The target is an archaeal homing endonuclease LAGLIDADG domain-containing protein.

Target sequence: MEGTILKSLTEIRFGVKSELFANDIHRLLKTLGIISTLTFAPRIKQKSGQHRVHIYRKENFIKFKEIGFSIPFLEERFEQLMKKYKIAENSGGSPR

Starting minibinder sequence: QRRLRIRRRKGPFVPKPPPSEEDAGNLFFAGLLLALIVLDRRSGSPSARRQARRLERMLEELAEDFPPPVTQHFRIGGAVWEMTVTN

All structures and outcomes described here are computed predictions, not laboratory measurements.

## Candidate 1

G31A in the binder's first helix, with E61R and D65W in its second, is expected to hurt relative to the starting design, which remains the parent sequence. Ala31 and Trp65 turn marginal contacts with target Phe69 and Met1, respectively, into fuller packing, while Arg61 rests on target Phe21 as the glutamate does. These contacts do not explain the decline.

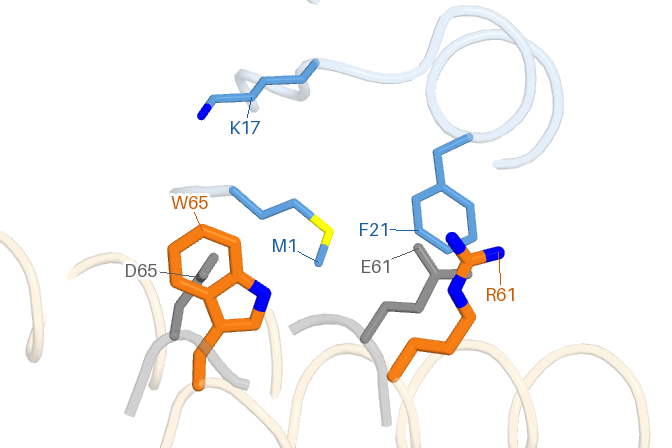
E61R and D65W near target Met1, Lys17 and Phe21, with old side chains in gray, new ones in orange and target residues in blue. These views use one predicted model apiece and draw its polar contacts as dashes; the text counts only contacts that most of the models share.

## Candidate 2

Combining L27Y, G31V and E61R is expected to give a much weaker binder. In the parent's first helix, Leu27 lies against target Phe73 and Gly31 grazes target Phe69. The candidate cannot be placed reliably on the target, so its new contacts are unknown and no single change can be blamed.

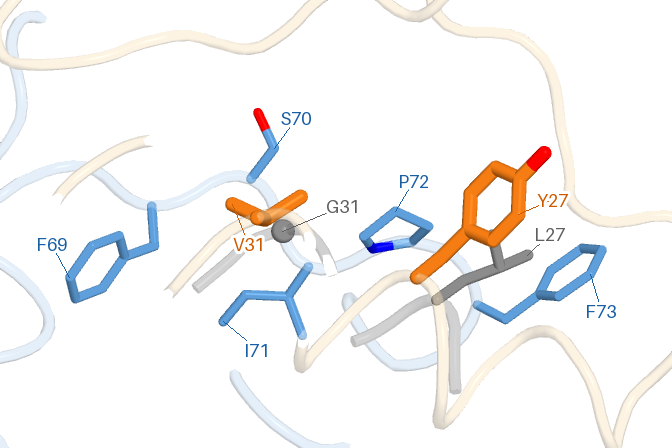
L27Y and G31V beside the target segment from Phe69 to Phe73.

## Candidate 3

F13L, F28I and G31A together are expected to hurt greatly, and no dependable binding mode emerges. Binder Phe13 and Gly31 make little or no contact, but Phe28 reaches from the first helix into a hydrophobic cluster including target Ile12, Phe14, Phe64, Phe69 and Leu74. A shorter, branched isoleucine probably fills this site poorly, although that change is not tested alone.

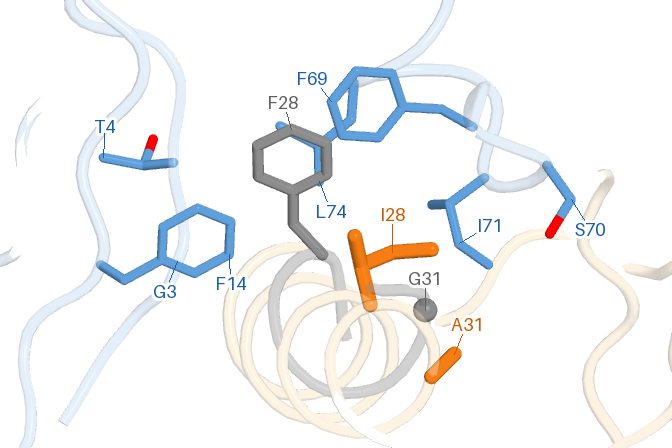
F28I and G31A among target Phe14, Phe69, Ile71 and Leu74.

## Candidate 4

With P19V, F29W and A35E, the design is expected to be a much weaker binder. Loop position 19 stays clear of the target. Trp29 keeps the phenylalanine's partners, adds target Gly3 and hydrogen-bonds to the backbone of target Glu2. Position 35 moves from target Phe69 to Ile67, placing a charge against a nonpolar side chain.

Binder Gly25 also loses its backbone hydrogen bond with target Gly3, and binder Leu27 leaves target Phe73. These costs may outweigh the tryptophan's gains.

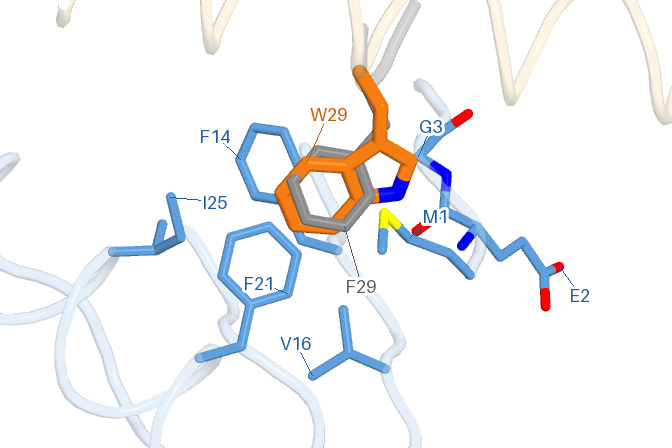
F29W with target Met1, Glu2, Gly3, Phe14, Val16 and Ile25.

## Candidate 5

The changes G31F, R54D and R75N are expected to hurt. Phe31 gains packing against target Phe64, Ser70 and Ile71, and strand residue Asn75 retains a hydrogen bond to target Ser70. However, Asp54 gives up the arginine's salt bridge with target Asp24, and binder Leu32 separates from target Phe69. Either loss could offset the new aromatic packing.

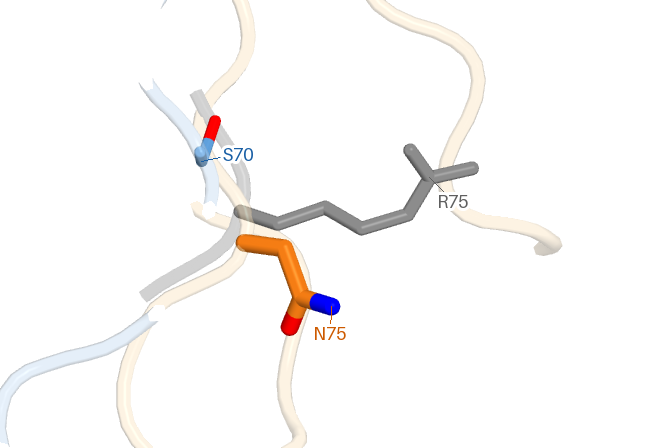
R75N next to target Ser70.

## Candidate 6

A design carrying L33Q, L39V and Q72A is expected to be a far weaker binder. In the parent, Leu39 sits against target Leu32, while Leu33 and Gln72 only brush target Ile25 and Phe73, respectively. The candidate's placement is uncertain, and these modest parent contacts do not account for so large an effect.

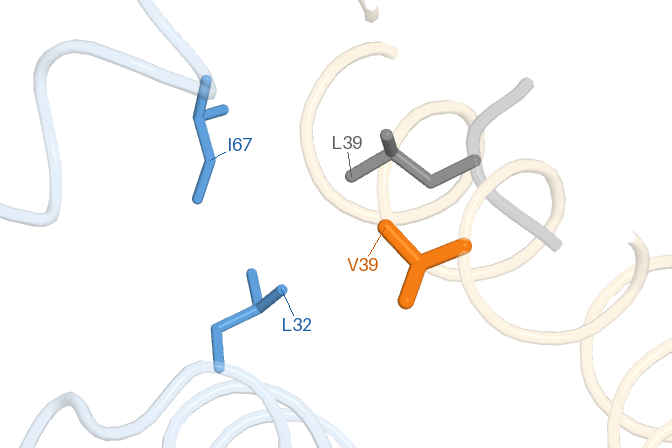
L39V near target Leu32 and Ile67.

## Candidate 7

L33Y, L55Y and M58N are expected to hurt severely. On the parent's second helix, Leu55 meets target Leu28 and Met58 covers target Phe21 and Ile25; Leu33 on the first helix is peripheral. No trustworthy complex is obtained, but bulky tyrosines and a short, polar asparagine may fit poorly against this nonpolar face of a target helix.

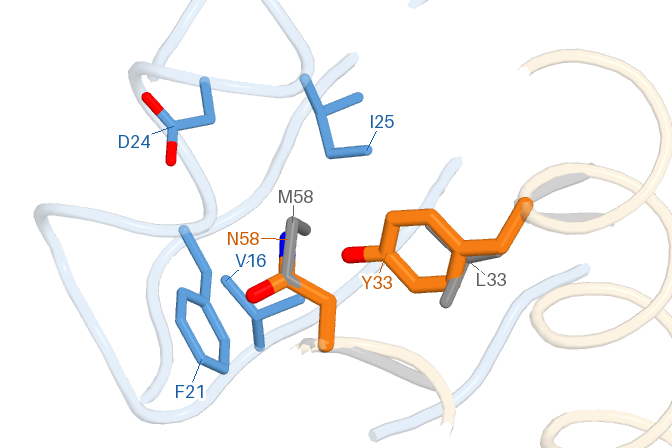
M58N and L33Y, laid onto the parent's pose, with target Val16, Phe21, Asp24 and Ile25.

## Candidate 8

Introducing K16L, L27R and L36K is expected to produce a much weaker binder, with no reliable orientation on the target. The parent's loop residue Lys16 only skims target Phe73, whereas its Leu27 and Leu36 press against target Phe73 and Leu28, respectively. Replacing both leucines with charged residues plausibly makes the first helix costly to bury.

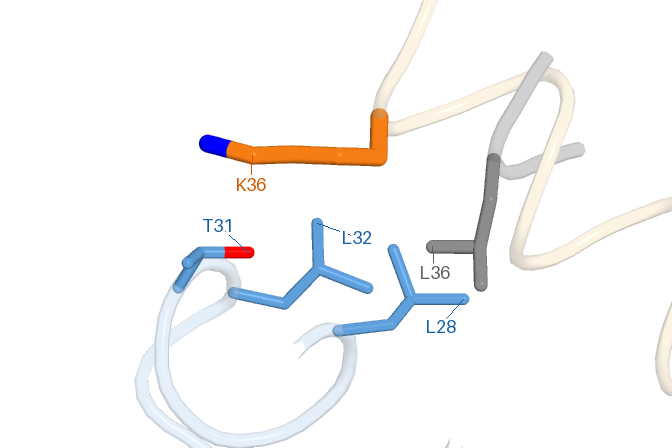
L36K facing target Leu28, Thr31 and Leu32.

## Candidate 9

The combination of F13L, L62A and F74L is expected to hurt. Position 13 still has no stable partner, and Ala62 keeps the leucine's contact with target Met1. Strand position 74 trades a glancing contact with target Ser70 for packing against Ile71, and binder Leu36 gains target Leu32. Alanine may bury less surface, but the contacts offer no clear cause.

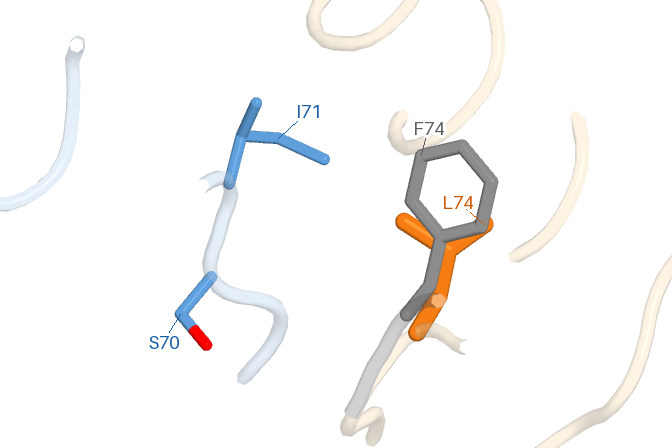
F74L alongside target Ser70 and Ile71.

## Candidate 10

F13V, F28Y and L32F are expected to leave binding essentially unchanged, and the parent sequence is retained. Val13 stays off the interface. Tyr28 occupies the phenylalanine's site but loses target Ile12 and Phe64. Binder Phe32 keeps target Phe14 and Phe69 and extends to Ile25, Leu29, Phe64 and Ile67. Gains at position 32 may balance losses at 28, suggesting that this broad hydrophobic surface accepts more than one aromatic arrangement.

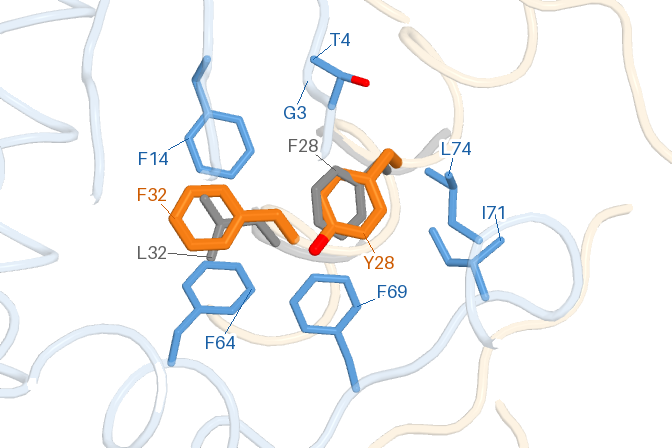
F28Y and L32F among target Phe14, Phe64, Phe69, Ile71 and Leu74.

## Candidate 11

With F13I, E21P and L39R, the design is expected to be a stronger binder, and it becomes the parent sequence. Ile13 has no persistent contact. Pro21, unlike the glutamate, lightly meets target Glu2 and Gly3, while Arg39 keeps only a trace of the leucine's contact with target Leu32.

The binder also shifts. Its Leu32, Leu36 and Met58 gain target Ile67, Leu32 and Asp24, respectively, while its Gly25 loses the hydrogen bond to target Gly3 and its Phe28 leaves target Gly3 and Ile5. Proline often suits the start of a helix and may favor this arrangement, but its effect is not isolated.

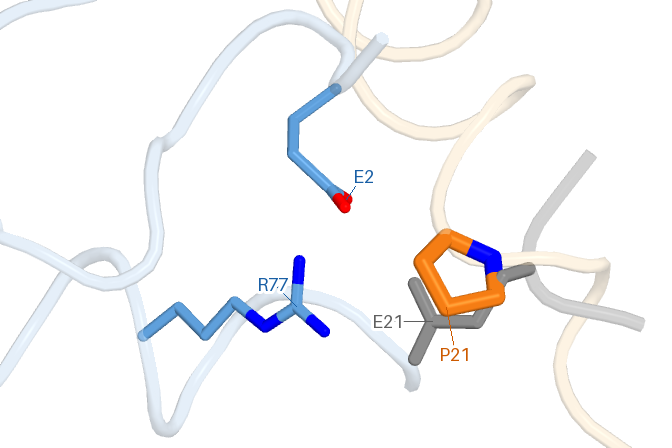
E21P near target Glu2 and Arg77.

## Candidate 12

Applied to the new parent sequence, P19E, R54F and E61M are expected to hurt. Phe54 lies against target Asp24, where the arginine now only grazes Leu28, and Met61 preserves the contact with target Phe21. Glu19 loses the packing that Pro19 makes with target Phe73 in the shifted complex. Removing a rigid, nonpolar ring from this binder loop may contribute to the decline.

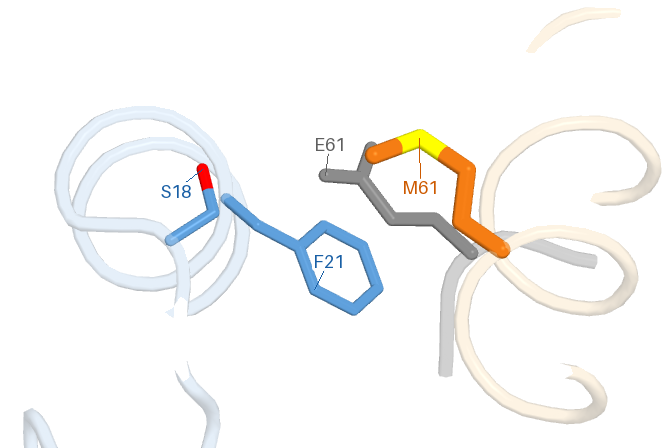
E61M beside target Ser18 and Phe21.

## Candidate 13

L32I, L33W and D65E are expected to yield a far weaker binder, whose position on the target is unresolved. The parent's Leu32 nestles against target Phe64, Ile67 and Phe69, while its Leu33 and Asp65 make only marginal contact. Because a design with phenylalanine at 32 is tolerated, isoleucine's branching near the helix backbone is a likelier problem than size. The bulk of Trp33 could also interfere.

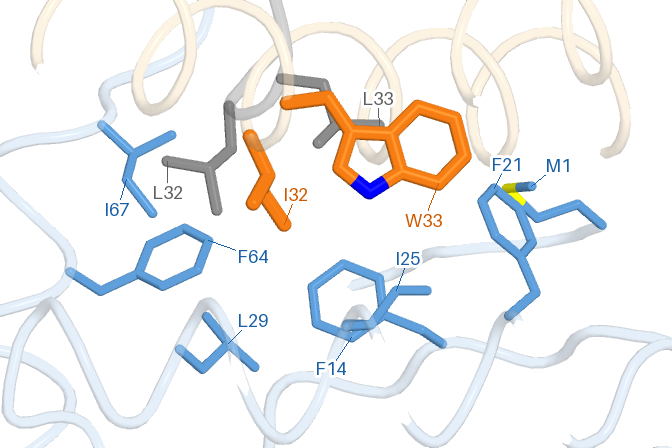
L32I and L33W with target Phe14, Phe21, Ile25, Phe64 and Ile67.

## Candidate 14

Together, L36F, D65N and I76V are expected to hurt substantially. Phe36 keeps target Leu28 and Leu32 and adds Ile67, while Asn65 loses faint contacts around target Val16. The shorter Val76 barely reaches target Phe69, against which the isoleucine packs. Binder Met58 also loses target Ile25 and Leu28, and binder Pro18 loses target Phe73, so the local gain appears outweighed by looser packing elsewhere.

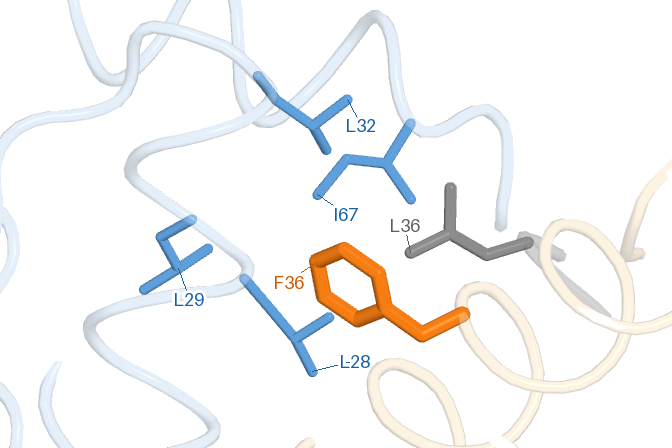
L36F among target Leu28, Leu29, Leu32 and Ile67.

## Candidate 15

The design with A24V, N26F and R75T is expected to be a weaker binder. Val24 adds packing against target Phe73 but lacks the alanine's backbone hydrogen bond to target Thr4. Phe26 cannot reproduce the asparagine's hydrogen bond to the backbone of target Gly15. Thr75 preserves backbone pairing with target Ser70 but loses the salt bridge to target Glu75. The added nonpolar contact probably fails to repay these polar losses.

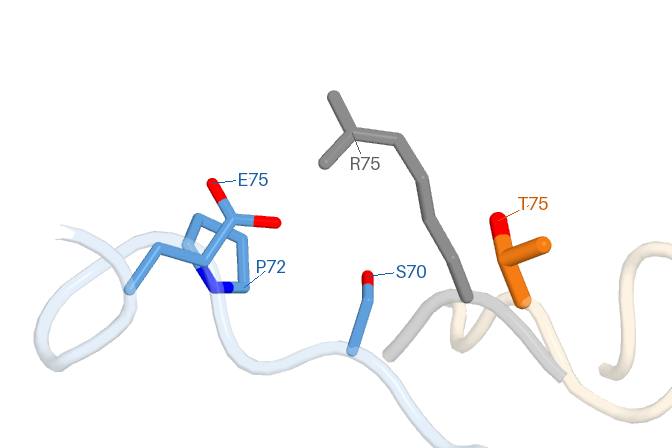
R75T with target Ser70, Pro72 and Glu75.

## Candidate 16

E22I, R54A and E61Q are expected to hurt. Positions 22 and 54 lose their light contacts with target Gly3 and Leu28, respectively, and Gln61 stays against target Phe21. Such small differences explain little. All three changes remove charges from the binder's helices, so an electrostatic or structural effect is possible.

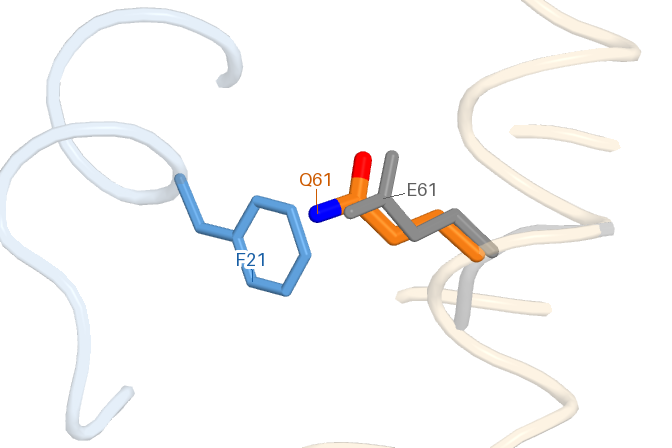
E61Q at target Phe21, with the parent binder laid onto the candidate's pose.

## Candidate 17

K16R, S20N and E61Q are expected to help, and all three pass into the parent sequence. In the loop before the first helix, Arg16 just reaches target Phe73, which the lysine does not, while position 20 remains unengaged. Binder Pro15 gains packing against the same ring, and binder Phe28 loses target Thr4.

Gln61 keeps the contact with target Phe21. Since E61Q also appears in the preceding candidate, the accompanying changes distinguish the two outcomes, here perhaps by settling the loop around target Phe73.

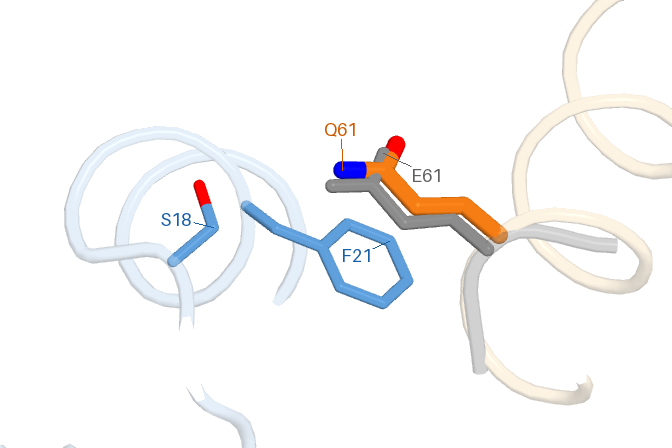
E61Q near target Ser18 and Phe21.

## Candidate 18

R16K, P21E and Q61E, which restore starting residues, are expected to give a weaker binder. Positions 16 and 61 keep their contacts, but Glu21 only brushes the target's N-terminus, where Pro21 packs against Glu2. Binder Ile13 and Pro15 release target Pro72 and Phe73, respectively, and binder Asn26 loses its hydrogen bond to target Gly15. The replaced residues may therefore help position their neighbors.

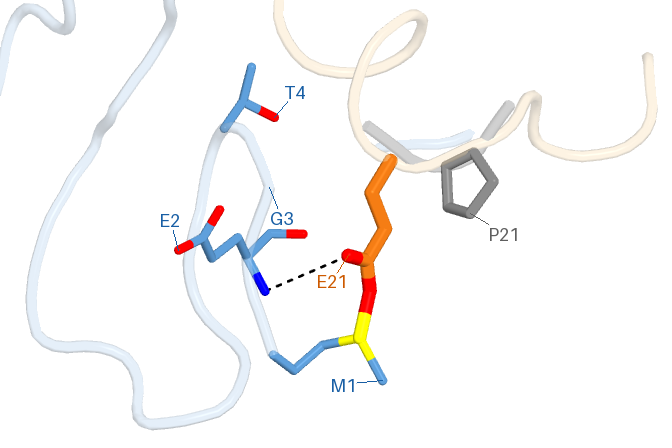
P21E beside target Met1, Glu2, Gly3 and Thr4.

## Candidate 19

The changes L32P, A35S and Q61R are expected to hurt greatly, and the parent sequence stands. Its Leu32 contacts target Leu32, Phe64, Ile67 and Phe69, its Ala35 meets target Phe69, and its Gln61 meets target Phe21. The candidate has no credible docked arrangement. Proline in mid-helix removes a backbone hydrogen bond and probably distorts the main binding helix, while serine adds polarity beside an aromatic ring.

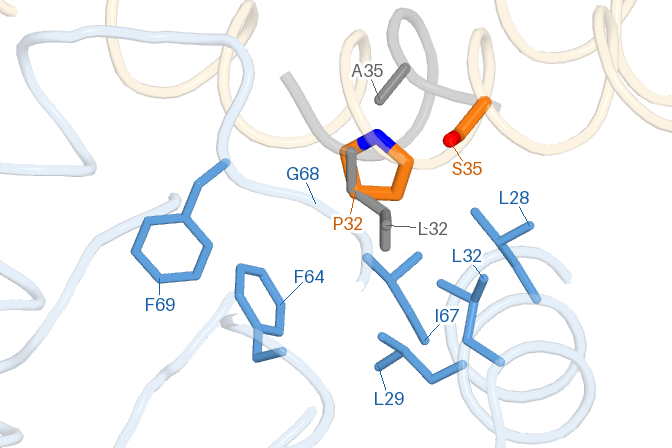
L32P and A35S near target Leu32, Phe64, Ile67 and Phe69.

## Final design and target preferences

Candidate 17 is the best design overall and is expected to be a much stronger binder than the starting sequence. It carries F13I, K16R, S20N, E21P, L39R and E61Q.

Final sequence: QRRLRIRRRKGPIVPRPPPNPEDAGNLFFAGLLLALIVRDRRSGSPSARRQARRLERMLEQLAEDFPPPVTQHFRIGGAVWEMTVTN

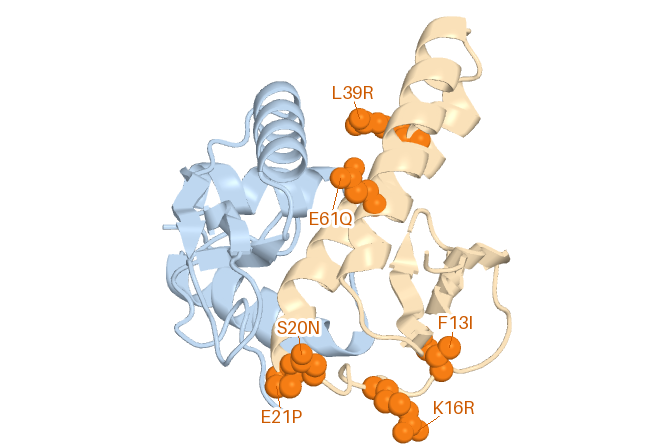
The final complex, with the target in pale blue, the binder in pale orange and side chains that differ from the start as orange spheres.

The predictions favor a hydrophobic face on the binder's first helix, although grouped changes make each positional preference an inference. Position 28 suits an aromatic ring, set among target Phe64, Phe69, Ile71 and Leu74. Position 32 suits leucine, with phenylalanine tolerated alongside Tyr28. Binder Leu27, Phe29, the small Ala35 and Leu36 complete this face. On the second helix, nonpolar Leu55 and Met58 cover the target surface formed by Phe21, Ile25 and Leu28.

Around this core, the predictions favor proline at binder position 21 and a proline-rich loop lying against target Pro72 and Phe73. They also favor keeping specific polar links: binder Asn26 to the backbone of target Gly15, and binder Arg75 to target Ser70 and Glu75.

They disfavor designs that put charge at positions 27, 35 or 36, remove the ring at 28, or place proline or isoleucine at 32. Added bulk is not reliably useful, as several candidates gain local packing while losing established contacts and are expected to be weaker binders.